# Editing a nanobody against a Nannocystis hemerythrin domain protein

The target is a hemerythrin HHE cation binding domain-containing protein from Nannocystis.

Target sequence: MASIFQHLREEHERLQRSIVRLRGVEPGADRVQPFNQLRRQYVAYARAAAGVLYSYLIHVKTTQQRALQGLEEHKRLEEHLLEAERVLTDDRHWRPTIASLCEELVRHLRDEERGLFSTARVALSDREATGLGACFAAERARLHGDLSNLTGNPPEPPAVGTRRMSIP

Starting nanobody, numbered sequentially along the chain: EVQLVESGGGLVQAGESLRLSCAASGSSGRFYATGWYRQPPGKQREGVAAINLFGIELYAESVKGRFAISKANAKNTVYLQMNSLRPEDTAVYYCKVLLRYDFYWGQGTQVTVSS

Structure prediction before any mutation:
Amino acid sequence: MASIFQHLREEHERLQRSIVRLRGVEPGADRVQPFNQLRRQYVAYARAAAGVLYSYLIHVKTTQQRALQGLEEHKRLEEHLLEAERVLTDDRHWRPTIASLCEELVRHLRDEERGLFSTARVALSDREATGLGACFAAERARLHGDLSNLTGNPPEPPAVGTRRMSIP
Amino acid sequence: EVQLVESGGGLVQAGESLRLSCAASGSSGRFYATGWYRQPPGKQREGVAAINLFGIELYAESVKGRFAISKANAKNTVYLQMNSLRPEDTAVYYCKVLLRYDFYWGQGTQVTVSS
Repeated sequence: MASIFQHLREEHERLQRSIVRLRGVEPGADRVQPFNQLRRQYVAYARAAAGVLYSYLIHVKTTQQRALQGLEEHKRLEEHLLEAERVLTDDRHWRPTIASLCEELVRHLRDEERGLFSTARVALSDREATGLGACFAAERARLHGDLSNLTGNPPEPPAVGTRRMSIP
Repeated sequence: EVQLVESGGGLVQAGESLRLSCAASGSSGRFYATGWYRQPPGKQREGVAAINLFGIELYAESVKGRFAISKANAKNTVYLQMNSLRPEDTAVYYCKVLLRYDFYWGQGTQVTVSS
């Protein structure tokens, strides 16, 4: 079974392709569908990562600071998406706003790969990473509106044991 | 907005048990994590236990084996079962939740353990 880090890399690749598509929209072409595709993919990705991975890492001393920062970055990106949606029909303002959003998103994805995920790989066992991977896949699909898991229940959590808590 | 209400605190003798509850109301949504924290007299607030959306449990070393966190999803409530209480467990206990990207705190409930 794929680890959470394999799943996250795959989602980053999908997001990058949607970013390229949205940024490549010609004047006068449909920008709403490419924007909605990016928004749906990002929201499903970001919320699943927060609920599955970040919710764990905020309690692990070595990853806590980066995880808290990442939650703030996800929040800012969702706010930026709302701003971009509001101006999507404004011919003068949509392109600069989309460019700004996409630059922030690309930077965030890169910082996740190089910072948080690098630290999390050291903090998680292979079994833990595989268990979180199953949880992430199920939660992302639920958020994206994919009902392939018809029970609506997340997969059984990994056997992670007890760890020392940090005070945030 | 989200409101958290802790209950179940009180005065008990060392060796006894208490069960704390944290009930959430307000905005609906899935809590990505719920944690219990405590502030002993004259000390900084410290983490006690946490449970995430998928049931993964974390404990401070000082309470491992004595405390158990659990949740009742249908009631949107998280519990802390505290067994074999010691005077050093005396503190104000706080519930904290992660809702999406934001943290919310309860008002706290006093737990006093006499020798």

All structures and outcomes described here are computed predictions, and none has been measured in an experiment.

## Step 1: Y101V and F103K

Making Y101V and F103K together in CDR3 puts the design far behind the starting nanobody in the prediction. Tyr101 originally lies against the target's Ala50, Leu71, His74 and Lys75 and hydrogen-bonds to Glu78, while Phe103 covers the target's Ile58, Leu68 and Leu71. The variant cannot be placed reliably. Shrinking one aromatic and putting a charge beside a greasy patch could both hurt.

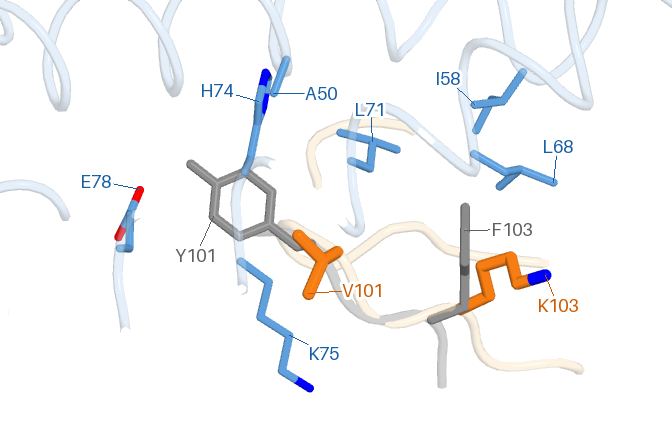
Y101V and F103K near target Ile58, Leu71 and Glu78, with old side chains gray, new ones orange and target residues blue. In every panel, a dashed line is a polar contact in that particular model; the description keeps to bonds found in a majority of the models.

## Step 2: L98W

L98W, also in CDR3, comes out behind. Leu98 touches the target's Leu71, and tryptophan keeps that contact while reaching Ala50, Tyr54, Ser55 and Ile58. However, the binder's Tyr101 loses touch with target Ala50, which suggests that the larger ring crowds a useful neighbor.

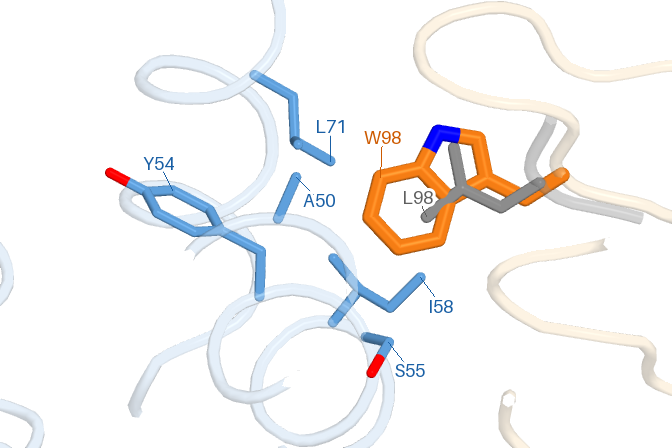
L98W among target Ala50, Tyr54, Ser55, Ile58 and Leu71.

## Step 3: Y101S

With Y101S alone, the design falls far behind. Of tyrosine's partners on the target, serine retains only Lys75, and the hydrogen bond to Glu78 disappears. This helical surface appears to need a large side chain that can lie across it and reach the acid.

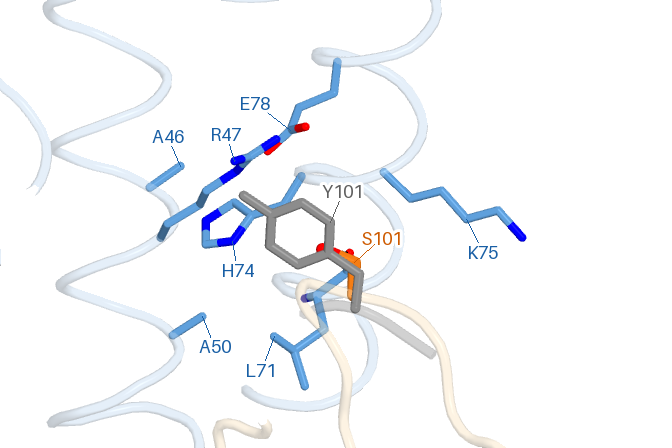
Y101S beside target Ala50, Leu71, His74, Lys75 and Glu78.

## Step 4: Y59D and L98F

The prediction places Y59D with L98F behind the incumbent, still the starting design. In CDR2, Tyr59 rests on target Thr162 and makes a backbone hydrogen bond with Arg163, whereas aspartate only grazes Arg164 and Met165. Phe98 adds contact with target Ala50 and Ser55, but the binder's Tyr32 and Asn52 lose their respective links to those residues. Crowding at 98 is again plausible, though the aspartate may share the blame.

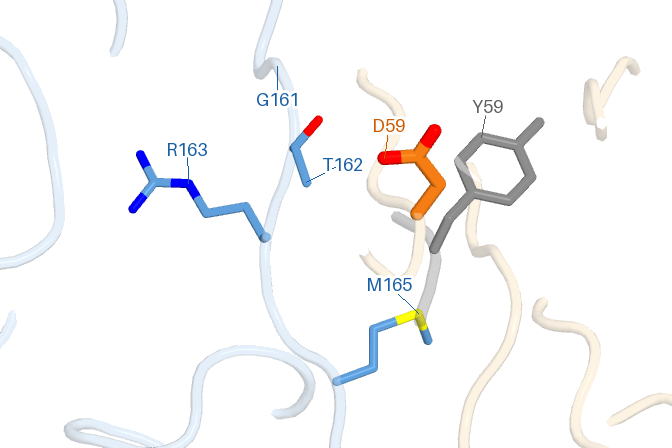
Y59D near target Thr162, Arg163 and Met165.

## Step 5: R30K, Y59S and R100K

R30K, Y59S and R100K together come out about level. In CDR1, Lys30 gives up arginine's salt bridge to target Glu139, but also escapes the like charge of Arg142. Ser59 shifts its backbone hydrogen bonding to the target's Met165, Ser166 and Ile167, and Lys100 stays near target Arg47. The effects may be small, or they may cancel.

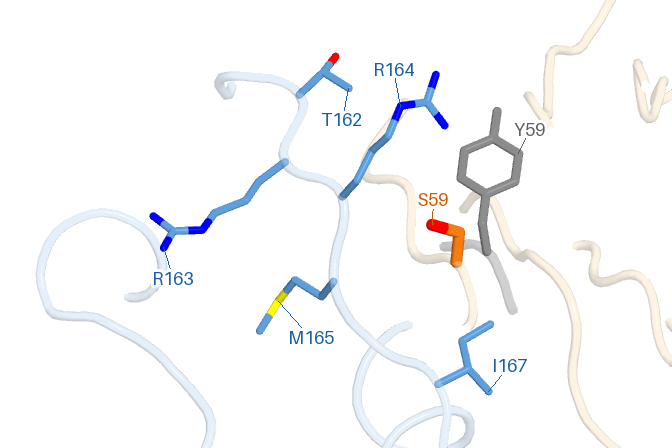
Y59S alongside target Thr162, Arg163, Met165 and Ile167.

## Step 6: R100D

R100D finishes behind in the prediction. Arg100 in CDR3 leans against the target's Arg47 despite their shared positive charge, and aspartate replaces that contact with a salt bridge. This looks favorable, so the contacts do not explain the result.

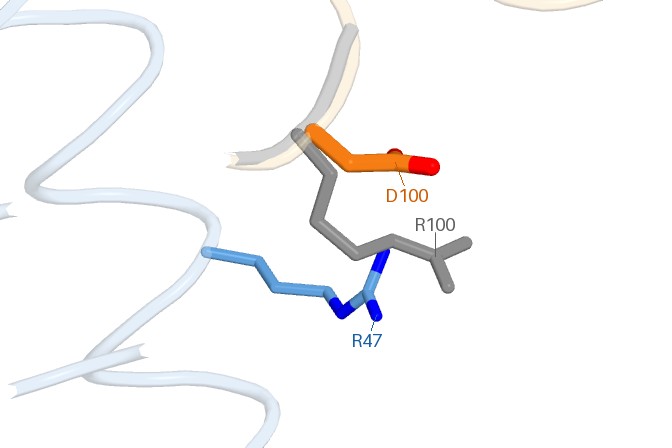
R100D facing target Arg47.

## Step 7: Y32K, N52D and F54P

Combining Y32K, N52D and F54P leaves the design far behind. In the incumbent, Tyr32 covers target Arg47, Ala50 and Gly51, Asn52 hydrogen-bonds to target Ser55, and Phe54 sits against target Val52, Cys135 and Glu139. No dependable arrangement emerges for the variant. Lost rings, new charges and proline's constraint on CDR2 could each contribute.

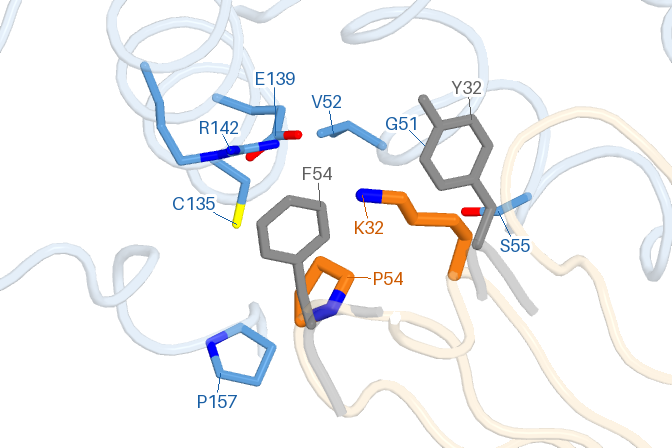
F54P and Y32K, laid onto the earlier design's pose, near target Gly51, Val52, Cys135 and Glu139.

## Step 8: N52Y and Y101W

N52Y paired with Y101W comes out behind. Tyr52 trades asparagine's hydrogen bond to target Ser55 for one to His59, and also presses on Ser55 and Tyr56. Trp101 keeps tyrosine's contacts and adds target Ala46 and Arg47. The footprint grows, and the contacts leave it unclear which edit is costly.

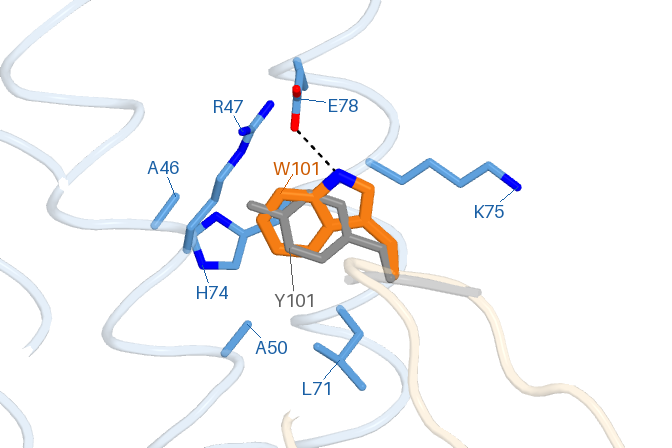
Y101W among target Ala46, Arg47, His74 and Glu78.

## Step 9: L58F

L58F, in CDR2, comes out ahead in the prediction and becomes the incumbent. Leucine touches the target's His59 and Arg163, while phenylalanine meets Tyr56, His59 and Met165. A flat, nonpolar ring probably fits well among these rings and the methionine. The gain comes despite binder Asn52 losing its hydrogen bond to target Ser55.

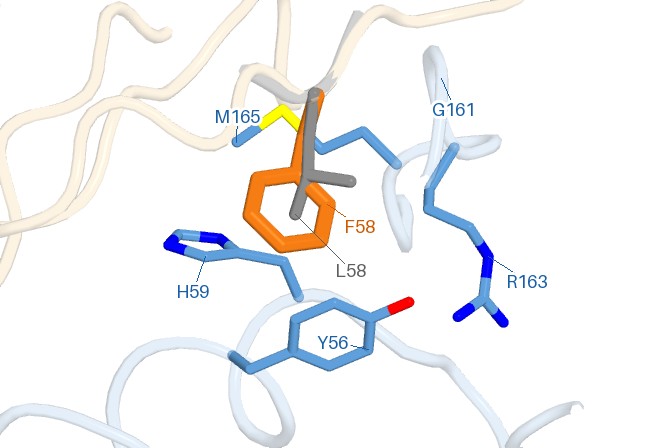
L58F beside target Tyr56, His59, Arg163 and Met165.

## Step 10: F58Y

F58Y lands far behind the new incumbent. Tyrosine holds on to target His59 but loses Tyr56 and Met165. Since the only addition is a hydroxyl, the site seems to lack either room or a hydrogen-bonding partner at the ring's tip.

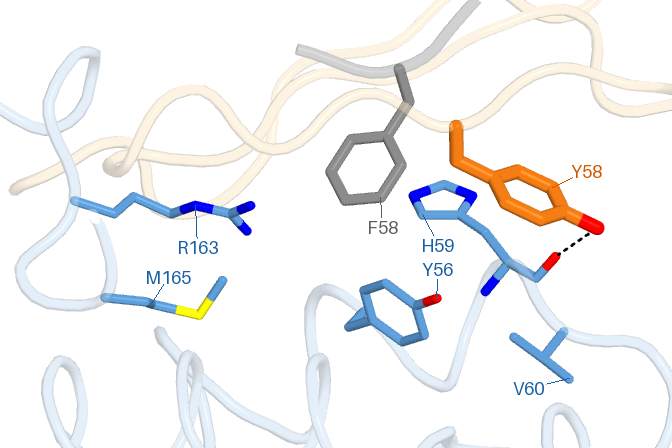
F58Y near target Tyr56, His59, Val60 and Met165.

## Step 11: G55Y and F58R

G55Y and F58R put the design far behind. Gly55 has no stable contact, and tyrosine there merely brushes target Pro157. Arg58 still reaches the target's Tyr56, His59 and Met165, so lost contacts are not an obvious cause. A charge may be unwelcome where phenylalanine sits, although the edits are not tested separately.

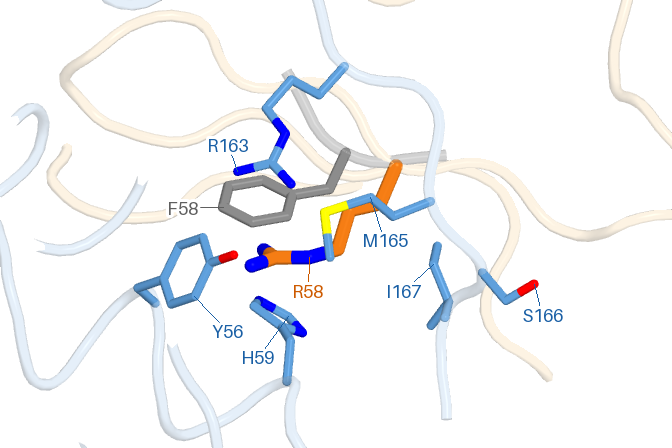
F58R among target Tyr56, His59, Arg163 and Met165.

## Step 12: A33D, E57I and L99I

The trio A33D, E57I and L99I comes out ahead, and all three are carried forward. In CDR1, Ala33 hardly reaches the target, while aspartate hydrogen-bonds to its His59. In CDR2, Ile57 turns glutamate's glancing approach into packing against target Thr162 and a backbone hydrogen bond with Arg163. Position 99 makes no lasting contact either way. The new bonds plausibly help, but no single edit can be credited.

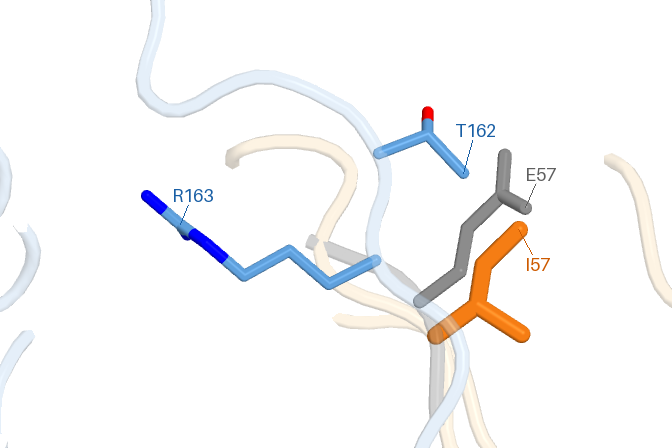
E57I next to target Thr162 and Arg163.

## Step 13: Y32W, I56V and F58L

With Y32W, I56V and F58L, the design drops far behind, and the nanobody shifts on the target. Tyr32 now hydrogen-bonds to target Glu139 in the incumbent, a link tryptophan loses as it settles against Arg47, Ala50 and Gly51. Val56 no longer reaches target Val160, and Leu58 loses target Tyr56. Undoing the gain at 58 probably accounts for part of the drop.

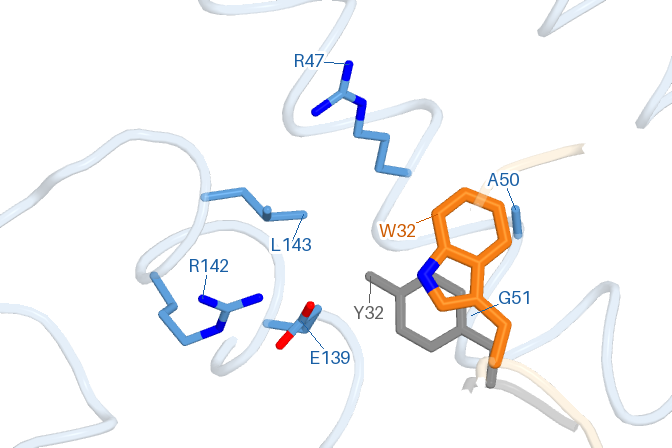
Y32W near target Arg47, Ala50, Gly51 and Glu139.

## Step 14: F31I and F54W

The prediction puts F31I with F54W ahead, and both join the incumbent. Neither residue at 31 holds a steady contact. At 54, phenylalanine touches target Val52 and Cys135, and tryptophan extends this to Gly51, Glu139, Pro154 and Pro157. Its broader ring bridges helical surface and loop prolines, the likelier source of the gain, though F31I may act indirectly.

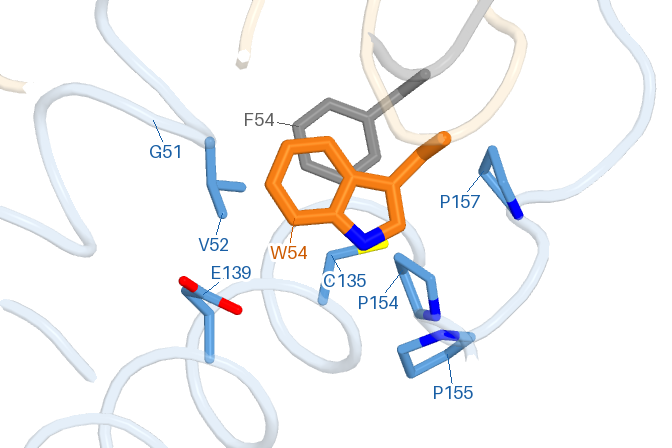
F54W among target Val52, Cys135, Glu139, Pro154 and Pro157.

## Step 15: Y59V, D102N and F103M

Y59V, D102N and F103M finish roughly even with the incumbent and are not kept. Val59 loses target Thr162, and Asn102 replaces a salt bridge to target Lys75 with a hydrogen bond. Met103 retains target Ile58 but not Leu68 or Leu71. Staying polar at 102 and hydrophobic at 103 may be enough.

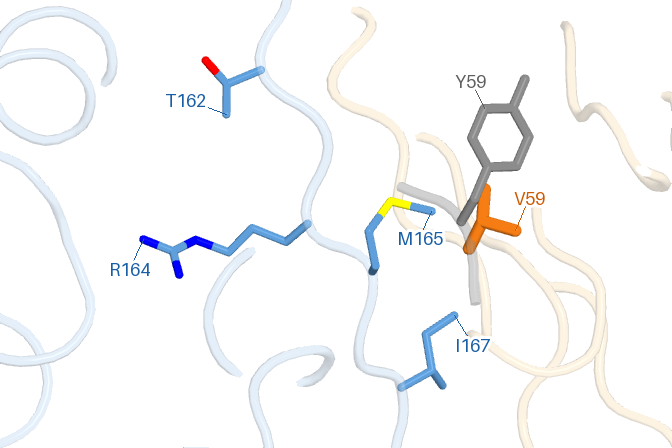
Y59V beside target Thr162, Arg164 and Met165.

## Step 16: Y32N and F58Q

Y32N with F58Q comes out far behind. Asn32 keeps target Gly51 but loses Glu139, and Gln58 loses target Tyr56. The nanobody also moves, with its Trp54 slipping off the target's Gly51 and Val52. Replacing both rings with amides appears to unsettle the interface beyond the edited sites.

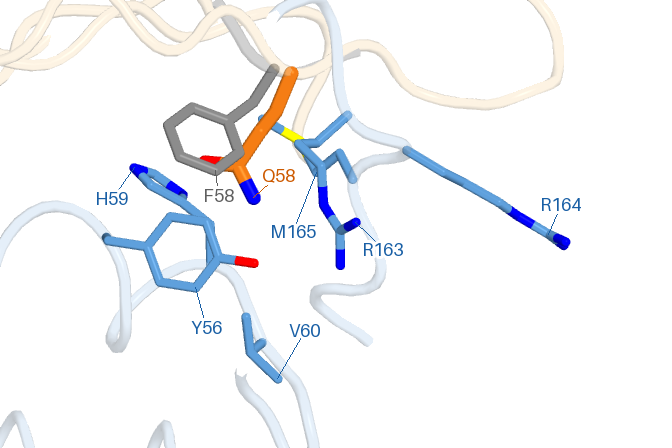
F58Q near target Tyr56, His59, Arg163 and Met165.

## Step 17: Y59H and R100Y

Y59H plus R100Y is about a tie in the prediction, so the incumbent stays. His59 keeps target Thr162 and adds backbone hydrogen bonds to Arg163 and Met165. Tyr100 rests against target Arg47 without arginine's like charge. These apparent gains bring no net benefit, for reasons the contacts do not reveal.

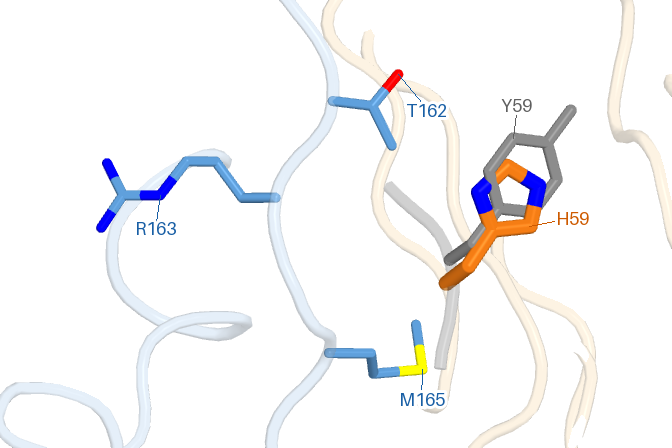
Y59H alongside target Thr162, Arg163 and Met165.

## Step 18: W54Y, G55N and F58L

W54Y, G55N and F58L together end far behind. Tyr54 loses target Gly51 but gains a hydrogen bond to Glu139. Asn55, like glycine, has no steady partner, and Leu58 touches the same target residues as phenylalanine. Such modest changes explain little, although smaller side chains may fill their sites less well and the loop may prefer glycine.

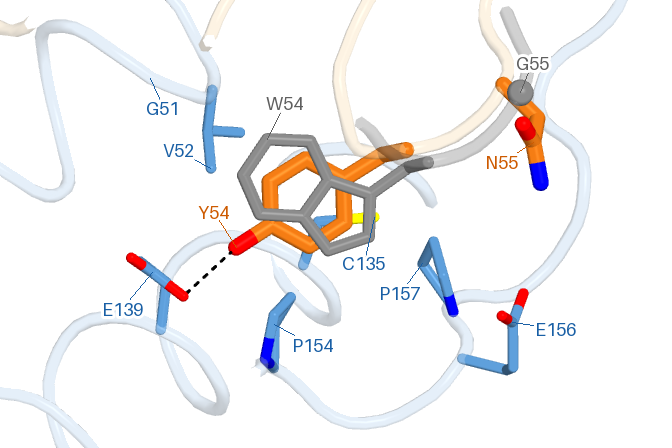
W54Y and G55N near target Gly51, Val52, Cys135, Glu139 and Pro157.

## What this target wants from a binder

The best design is the incumbent from step 14, which carries F31I, A33D, F54W, E57I, L58F and L99I and comes out far ahead of the start in the prediction.

Final sequence: EVQLVESGGGLVQAGESLRLSCAASGSSGRIYDTGWYRQPPGKQREGVAAINLWGIIFYAESVKGRFAISKANAKNTVYLQMNSLRPEDTAVYYCKVLIRYDFYWGQGTQVTVSS

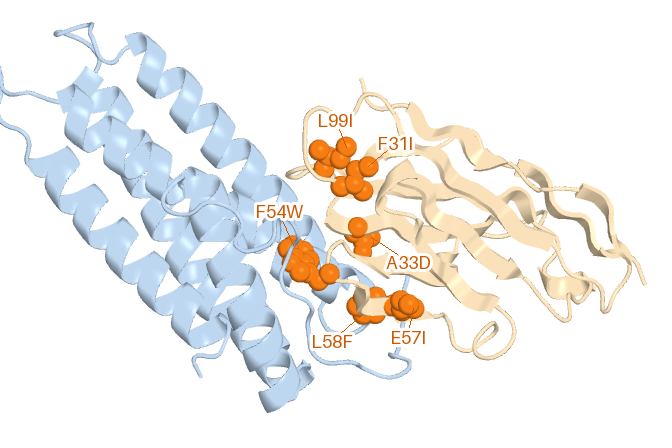
The final complex, with the target pale blue, the binder pale orange and side chains that differ from the start as orange spheres.

The predictions favor aromatic anchors in CDR2 and CDR3. The clearest cases are the binder's Phe58, a nonpolar ring against target Tyr56, His59 and Met165, and its Tyr101, which spans helical surface and hydrogen-bonds to target Glu78. Combined edits also support a broad Trp54 between target Val52, Cys135 and the loop prolines, and Tyr32 reaching target Glu139.

Around these anchors, the favored design offers Asp33 to target His59, Ile57 beside the target's Thr162 loop, a polar residue at 102 for target Lys75, and a hydrophobic one at 103 for target Ile58. Binder positions 59 and 100 seem more tolerant, although variants with aspartate at either fall behind.

The predictions disfavor shrinking binder position 101, placing a bulky ring at 98, and adding a hydroxyl, amide or charge at 58. Extra contacts or a new salt bridge do not ensure a better predicted design, and the fit of each side chain to its own site appears to matter more.